# Editing a nanobody against a helix-turn-helix regulator

The target is a helix-turn-helix transcriptional regulator from Bacillota.

Target sequence: MTASHRVGRILRRYRLEHHLSQEAMADLCEISTRHYCDLENGCTNPKLDTVERVFDALHLSFCLLDRPDFHWTEEEI

Starting nanobody, numbered sequentially along the chain: QVQLVESGGGSVQAGGSLRLSCAASGSIDYNYLPGWYRQAPGKQRELVAAITYKGRTHYADFVKGRFTISRDNAKNTVYLQMNSLKPEDTAVYYCKATKFSRDYGVPSEDYWGQGTQVTVSS

This is the structural model for those sequences.
Amino acid sequence: MTASHRVGRILRRYRLEHHLSQEAMADLCEISTRHYCDLENGCTNPKLDTVERVFDALHLSFCLLDRPDFHWTEEEI
Amino acid sequence: QVQLVESGGGSVQAGGSLRLSCAASGSIDYNYLPGWYRQAPGKQRELVAAITYKGRTHYADFVKGRFTISRDNAKNTVYLQMNSLKPEDTAVYYCKATKFSRDYGVPSEDYWGQGTQVTVSS
Repeated sequence: MTASHRVGRILRRYRLEHHLSQEAMADLCEISTRHYCDLENGCTNPKLDTVERVFDALHLSFCLLDRPDFHWTEEEI
Repeated sequence: QVQLVESGGGSVQAGGSLRLSCAASGSIDYNYLPGWYRQAPGKQRELVAAITYKGRTHYADFVKGRFTISRDNAKNTVYLQMNSLKPEDTAVYYCKATKFSRDYGVPSEDYWGQGTQVTVSS
């Protein structure tokens, strides 16, 4: 699994656990809804600065990217 | 772990203002995403606004810049300033704080207040 996909899965888990729409996440991350959607789906190779700003806005640690994938389900929800 | 108590509800004429407060019994730190929700009779509970620890916000479309969510981290309190109130804003307003679990496989925890009634007369 690529780092871009790991970023997307972490964001999707956060969104679903907080019962938020993608628009709400985009507002909280201060990016466009389209940009957030691409990020969540792993459709882009985001700049590290972008990931840092998004994770900082949500108080998520980069250490989450270092977690093994074997605990992730296809839904994670 | 965390108890939430809302206050500031009441009756007001259309065009009026109310300020809701949500006091937490424990620290609402960076792991929590507090928000305000409302439920009108016969409707589902809906998100009104949410705020991050650093003050990033989201508002539902029906707010249209009339409401402002804020927080005072020193007092563990979240506020909703409601201006230009309309009869359609009549509902029970709930404070919610959700703690995101950093542990994989452990679900997030939702904490709800008891609700405060807001009634807007035309």

Every structure here is a prediction, and the binding outcomes were computed from those structures rather than measured.

## CDR2 and its neighbouring loops

The first step, Lys54→Arg in CDR2, seemed to do nothing for predicted binding. Arginine kept lysine's salt bridge to target Asp56 and added a backbone hydrogen bond with target His59. The extra contact brought no clear benefit, so the start remained the working design.

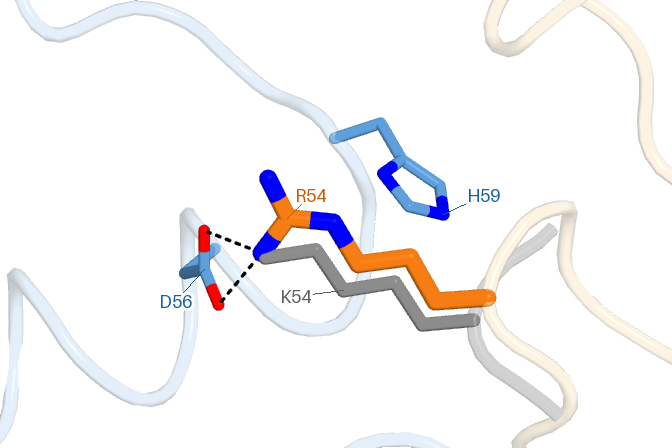
Lys54→Arg beside target Asp56 and His59, with the old side chain gray, the new one orange and target residues blue. Here and below, any dashes link polar atoms that lie close in one sampled model; the discussion ignores those that don't recur across predictions.

His58→Val, also in CDR2, was predicted to destabilize binding. Histidine had rested against Ala24, Asp27 and Leu28 on a target helix, hydrogen-bonding to Asp27. The variant could not be placed reliably, but valine is shorter and has no polar group, so losing that bond plausibly mattered.

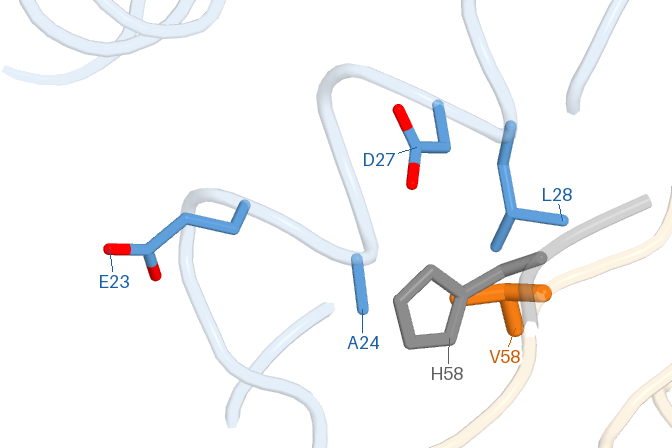
His58→Val near target Ala24, Asp27 and Leu28.

For this binder, Arg56→Leu/Thr98→Ile hindered modelled binding. Arg56 in CDR2 had lain against target Leu28 and Ala57 and formed a salt bridge with Glu30, while Thr98 in CDR3 had touched target His18. Both replacements were hydrophobic, but with an uncertain pose and two edits, the cause stayed unresolved.

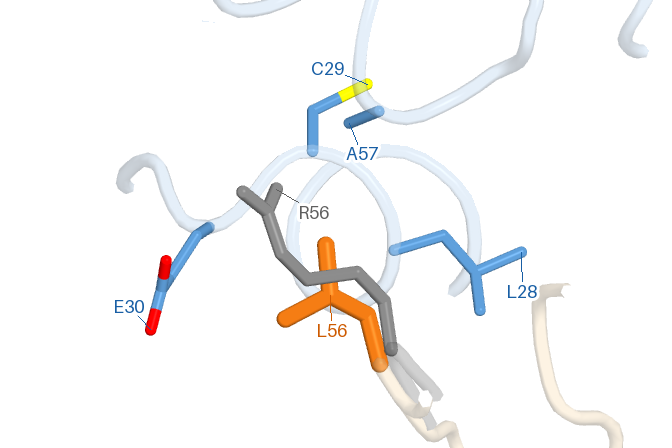
Arg56→Leu near target Leu28, Glu30 and Ala57.

The binder with Tyr30→Asn/Arg102→Asp matched the working design in predicted binding. Asn30 in CDR1 touched target His59, as tyrosine had. Asp102 in CDR3 kept the backbone hydrogen bond to target Arg67 and added a salt bridge with it. Complementary charge was not enough to advance the pair.

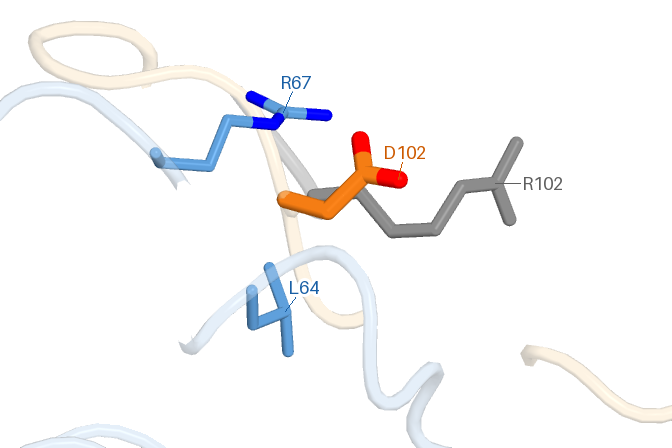
Arg102→Asp beside target Leu64 and Arg67.

Tyr53→Phe/Arg56→Lys, both in CDR2, appeared to leave predicted binding unchanged. Phe53 reached target His59, whereas tyrosine had held no steady contact. Lys56 preserved the positive charge and the salt bridge to target Glu30 but lost touch with Ala57. Neither conservative edit was kept.

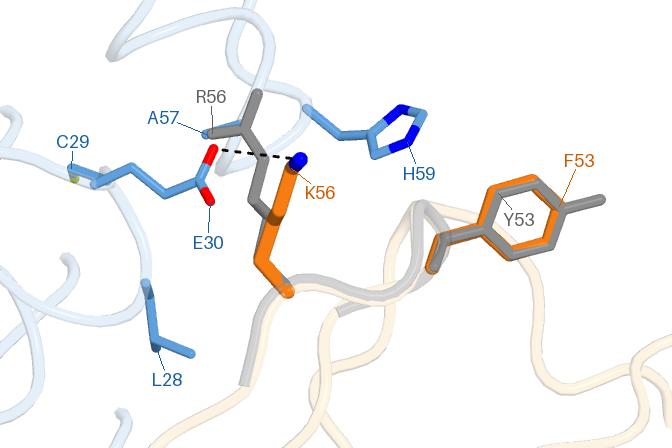
Tyr53→Phe/Arg56→Lys near target Leu28, Glu30, Ala57 and His59.

## Around target His18 and Leu28

Thr98→Ser in CDR3 was computed to stabilize binding. Threonine had simply leaned on target His18, whereas serine also hydrogen-bonded to it, with both side-chain and backbone interactions. Nearby, binder Phe100 reached target Phe70, although binder Ser108 lost a hydrogen bond to Glu17. Removing threonine's methyl group probably let the hydroxyl settle into a better position. Ser98 entered the working design.

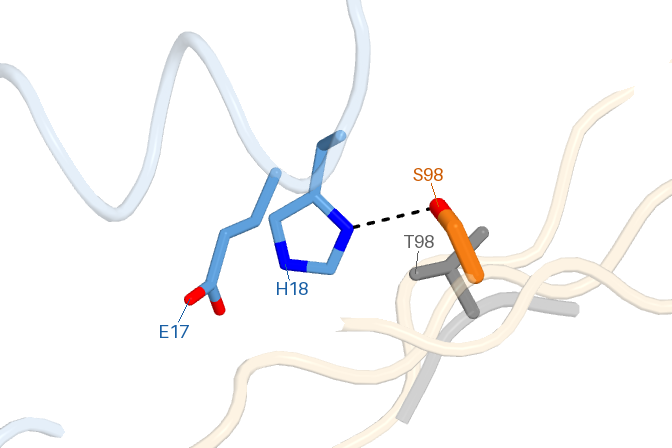
Thr98→Ser beside target Glu17 and His18.

For this binder, Lys54→Asp in CDR2 was predicted to be binding-neutral. The charge reversal removed the salt bridge to target Asp56, but aspartate hydrogen-bonded to target His59, which binder Tyr53 now touched too. The bridge therefore looked replaceable, though Lys54 stayed.

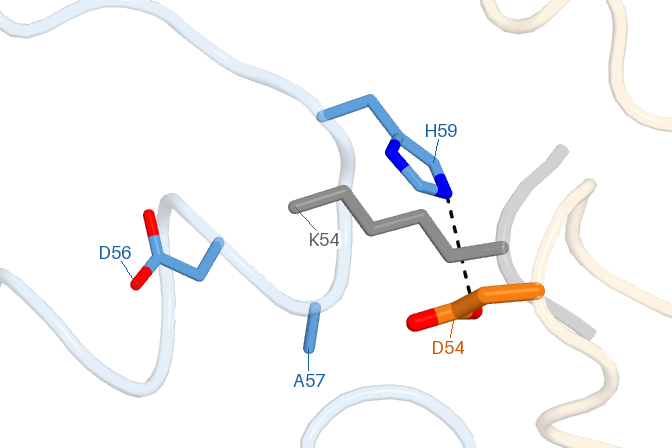
Lys54→Asp near target Asp56, Ala57 and His59.

The binder with Arg56→Asn/Asp110→His was predicted to outbind the working design by a wide margin. In CDR2, Asn56 gave up the salt bridge to target Glu30 but stayed against it and hydrogen-bonded to the backbone of target Leu28. A short amide is well suited to backbone groups exposed near a helix end.

In CDR3, Asp110 had hydrogen-bonded to target His19. His110 rested against that residue and bonded to the backbone of target Glu17 instead. Both edits were carried forward, and this step could not divide the credit.

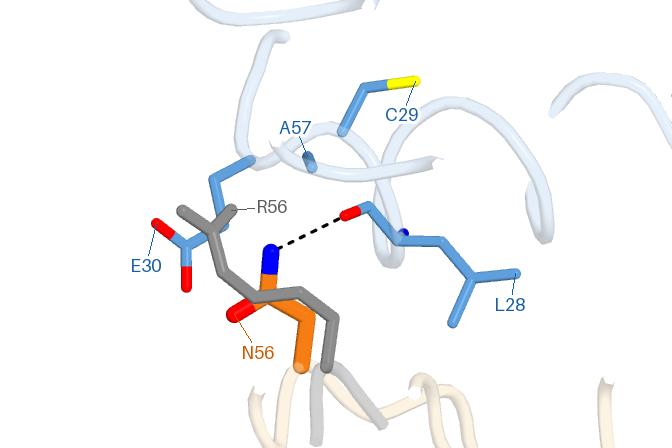
Arg56→Asn near target Leu28, Glu30 and Ala57.

Leu33→Ile/Tyr104→Leu seemed to hurt predicted binding severely. Leu33 in CDR1 had nestled among target His18, Leu20 and Leu28, but isoleucine met only Tyr14 and His18. In CDR3, Leu104 traded tyrosine's contact with target Asp69 for Arg13, staying against Trp72. The pose shifted, and binder Ser101 and Asp103 lost backbone hydrogen bonds. Isoleucine branches closer to the backbone than leucine and may have fitted poorly, though either edit could have contributed.

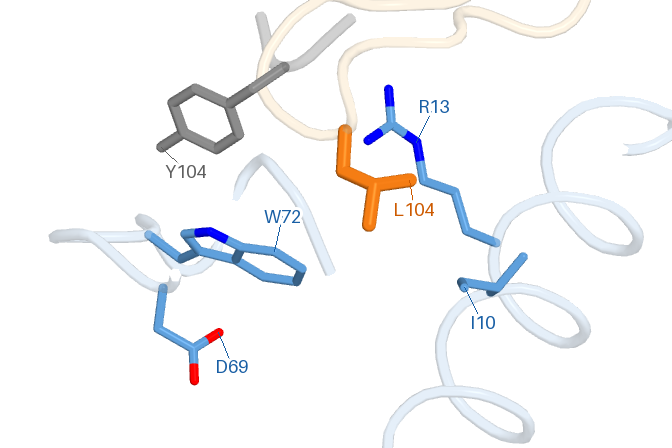
Tyr104→Leu near target Arg13, Asp69 and Trp72.

## CDR3 and the helix bearing target Arg13

Val106→Glu/His110→Asp, both in CDR3, came out neutral for predicted binding and was set aside. Position 106 only grazed target Arg13 either way. Restoring Asp110 removed the bond to the backbone of target Glu17 and left only faint contact with His19. This tolerance hinted that Asn56 had supplied much of the earlier gain, although Glu106 complicated the comparison.

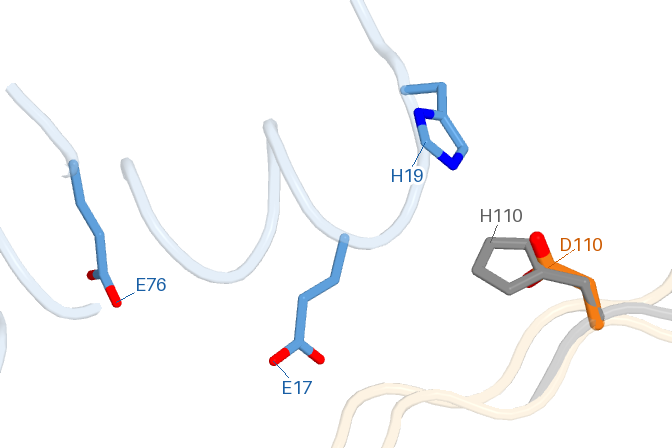
His110→Asp near target Glu17 and His19.

For this binder, Leu33→Met/Ser101→Gln hindered predicted binding. Met33 in CDR1 kept leucine's partners and added target Tyr14. In CDR3, Ser101 had made backbone hydrogen bonds with target Arg13 and Glu17, but glutamine scarcely reached either. The loss could have come from those bonds or from methionine's greater flexibility.

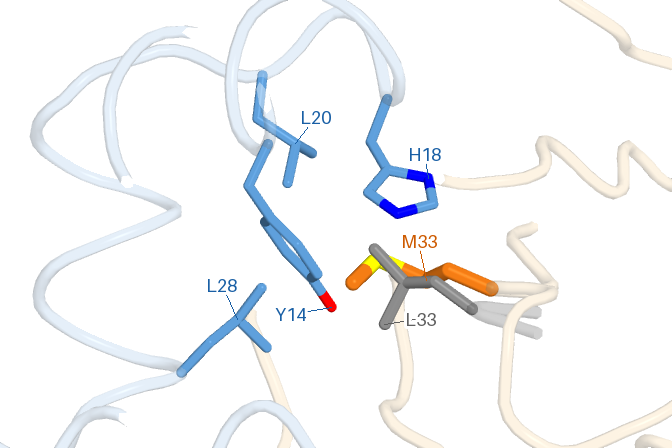
Leu33→Met among target Tyr14, His18, Leu20 and Leu28.

The binder with Arg102→Phe/Ser108→Ala, both in CDR3, outperformed the working design in modelled binding. Arg102 had offered only a backbone hydrogen bond to target Arg67. Phenylalanine kept it and settled among target Ile10, Arg13, Tyr14, Leu60, Leu64 and Phe70, a largely hydrophobic pocket that suits an aromatic ring. Ala108 stayed against target Glu17 and gained a backbone hydrogen bond, while binder Ser101 lost its own. Filling the pocket was the likeliest explanation, but Phe102 was never tested alone. Both edits joined the working design.

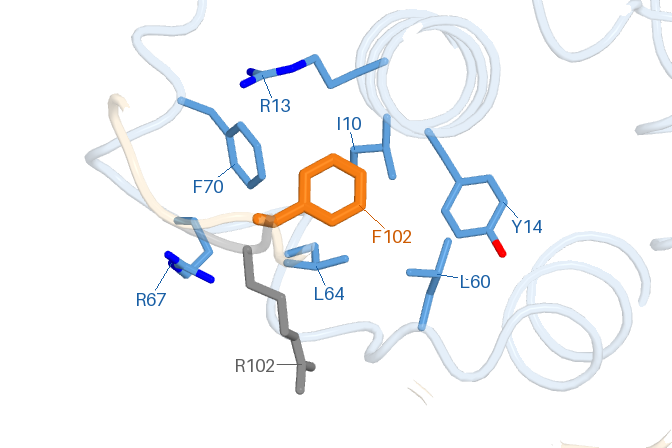
Arg102→Phe among target Ile10, Arg13, Tyr14, Leu60, Leu64, Arg67 and Phe70.

## The rim of the interface

Lys54→Gly/Asp103→Ser seemed to make no difference to predicted binding and was not kept. Glycine in CDR2 gave up the salt bridge to target Asp56, while binder Tyr53 gained contact with target His59. Position 103 in CDR3 merely brushed target Arg67 before and after. With arginine, aspartate and glycine all tolerated, position 54 appeared undemanding.

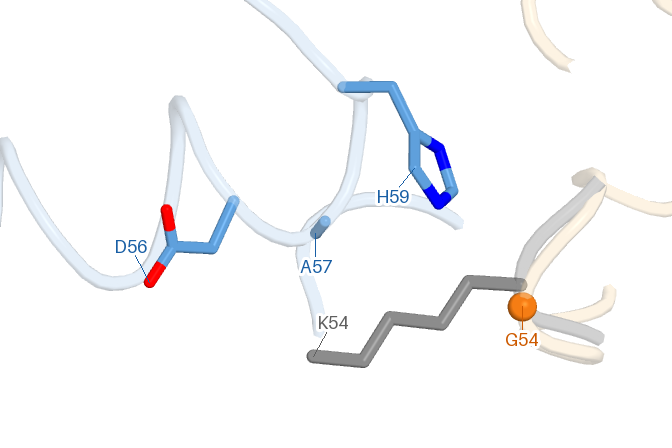
Lys54→Gly near target Asp56, Ala57 and His59.

Asn31→Asp/Tyr104→Glu was likewise judged neutral for computed binding and left behind. Position 31 in CDR1 remained at the fringe of target His18. In CDR3, Tyr104 had touched target Asp69, whereas glutamate found no lasting partner. The tyrosine thus seemed dispensable in this design, which cast more suspicion on Ile33 in the earlier Leu33→Ile/Tyr104→Leu step.

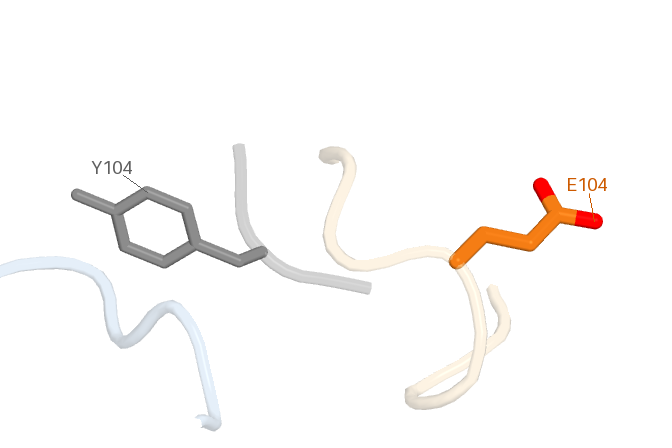
Tyr104→Glu, with the old binder overlaid on the new pose and no target residue close enough to draw.

## The middle of the interface

For this binder, Leu33→His/Asp103→Glu greatly hindered predicted binding. His33 in CDR1 hydrogen-bonded to target Tyr14 and kept His18 and Leu20, but lost Leu28. Glu103 in CDR3, like aspartate, only skimmed target Arg67. The pose moved, and binder Phe100 and Phe102 lost contacts along the target helix bearing Arg13. Since position 103 was peripheral, the likelier cause was a polar ring in a site suited to leucine.

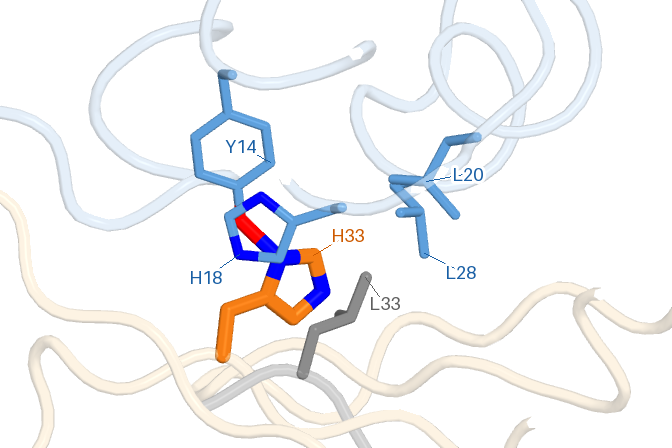
Leu33→His among target Tyr14, His18, Leu20 and Leu28.

The binder with Tyr30→Phe/His58→Ala fell far below the working design in predicted binding. Phe30 in CDR1 preserved the contact with target His59. Ala58 in CDR2 still touched target Ala24 and Leu28 but lost Asp27 and its hydrogen bond, and a new salt bridge from binder Lys64 to Asp27 did not rescue the design. Together with the lone valine edit, this pointed to a need for His58.

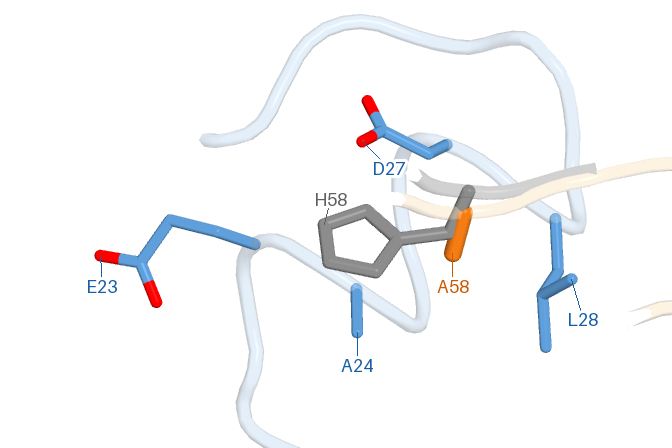
His58→Ala near target Ala24, Asp27 and Leu28.

Ser98→Arg/Phe100→Leu, both in CDR3, appeared to hurt predicted binding badly. Arg98 gained a salt bridge to target Glu17 and a hydrogen bond to His19, but lost serine's bond to His18. Leu100 kept target Glu17 and met Tyr14, yet surrendered phenylalanine's contacts with Arg13 and His18. Binder Leu33 and Phe102 also lost partners. A bulky arginine, the missing ring or both may have disturbed the fit.

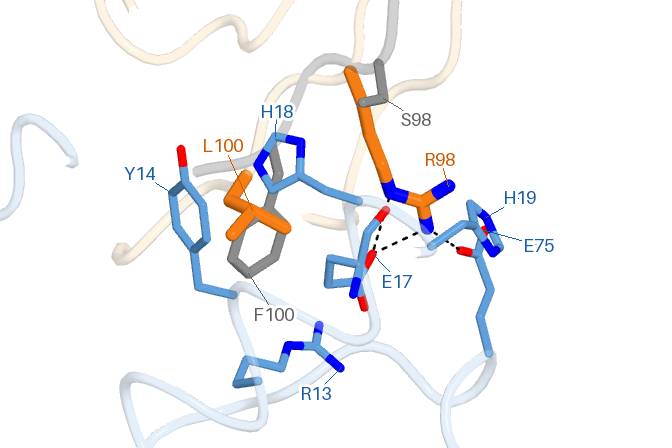
Ser98→Arg/Phe100→Leu near target Arg13, Tyr14, Glu17, His18 and His19.

## What this target wants from a binder

The best design carried Arg56→Asn/Thr98→Ser/Arg102→Phe/Ser108→Ala/Asp110→His. It had a confidently modelled interface and was predicted to bind far better than the start.

Final sequence: QVQLVESGGGSVQAGGSLRLSCAASGSIDYNYLPGWYRQAPGKQRELVAAITYKGNTHYADFVKGRFTISRDNAKNTVYLQMNSLKPEDTAVYYCKASKFSFDYGVPAEHYWGQGTQVTVSS

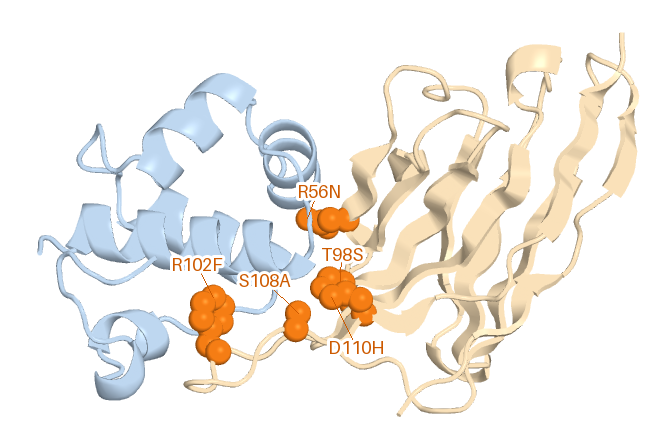
The final complex, with the target pale blue, the binder pale orange and side chains that differ from the start as orange spheres.

The predictions favor leucine at binder position 33, against target His18, Leu20 and Leu28, and histidine at 58, hydrogen-bonded to target Asp27. They favor a small hydroxyl at 98 for target His18 and a short amide at 56 for the backbone of target Leu28. Aromatic rings appear to suit 100, along target Arg13, Glu17 and His18, and 102, in the pocket lined by target Ile10, Tyr14, Leu60, Leu64 and Phe70. Only the preferences at 58 and 98 were isolated by single edits.

Binder positions 30, 31, 53, 54, 103, 104, 106 and 110 each accepted a change within a step that left predicted binding about the same. The models argue against replacing Leu33, putting small nonpolar residues at 58, enlarging Ser98 or pursuing salt bridges for their own sake. They favor close shape fit and well-placed hydrogen bonds over added charge.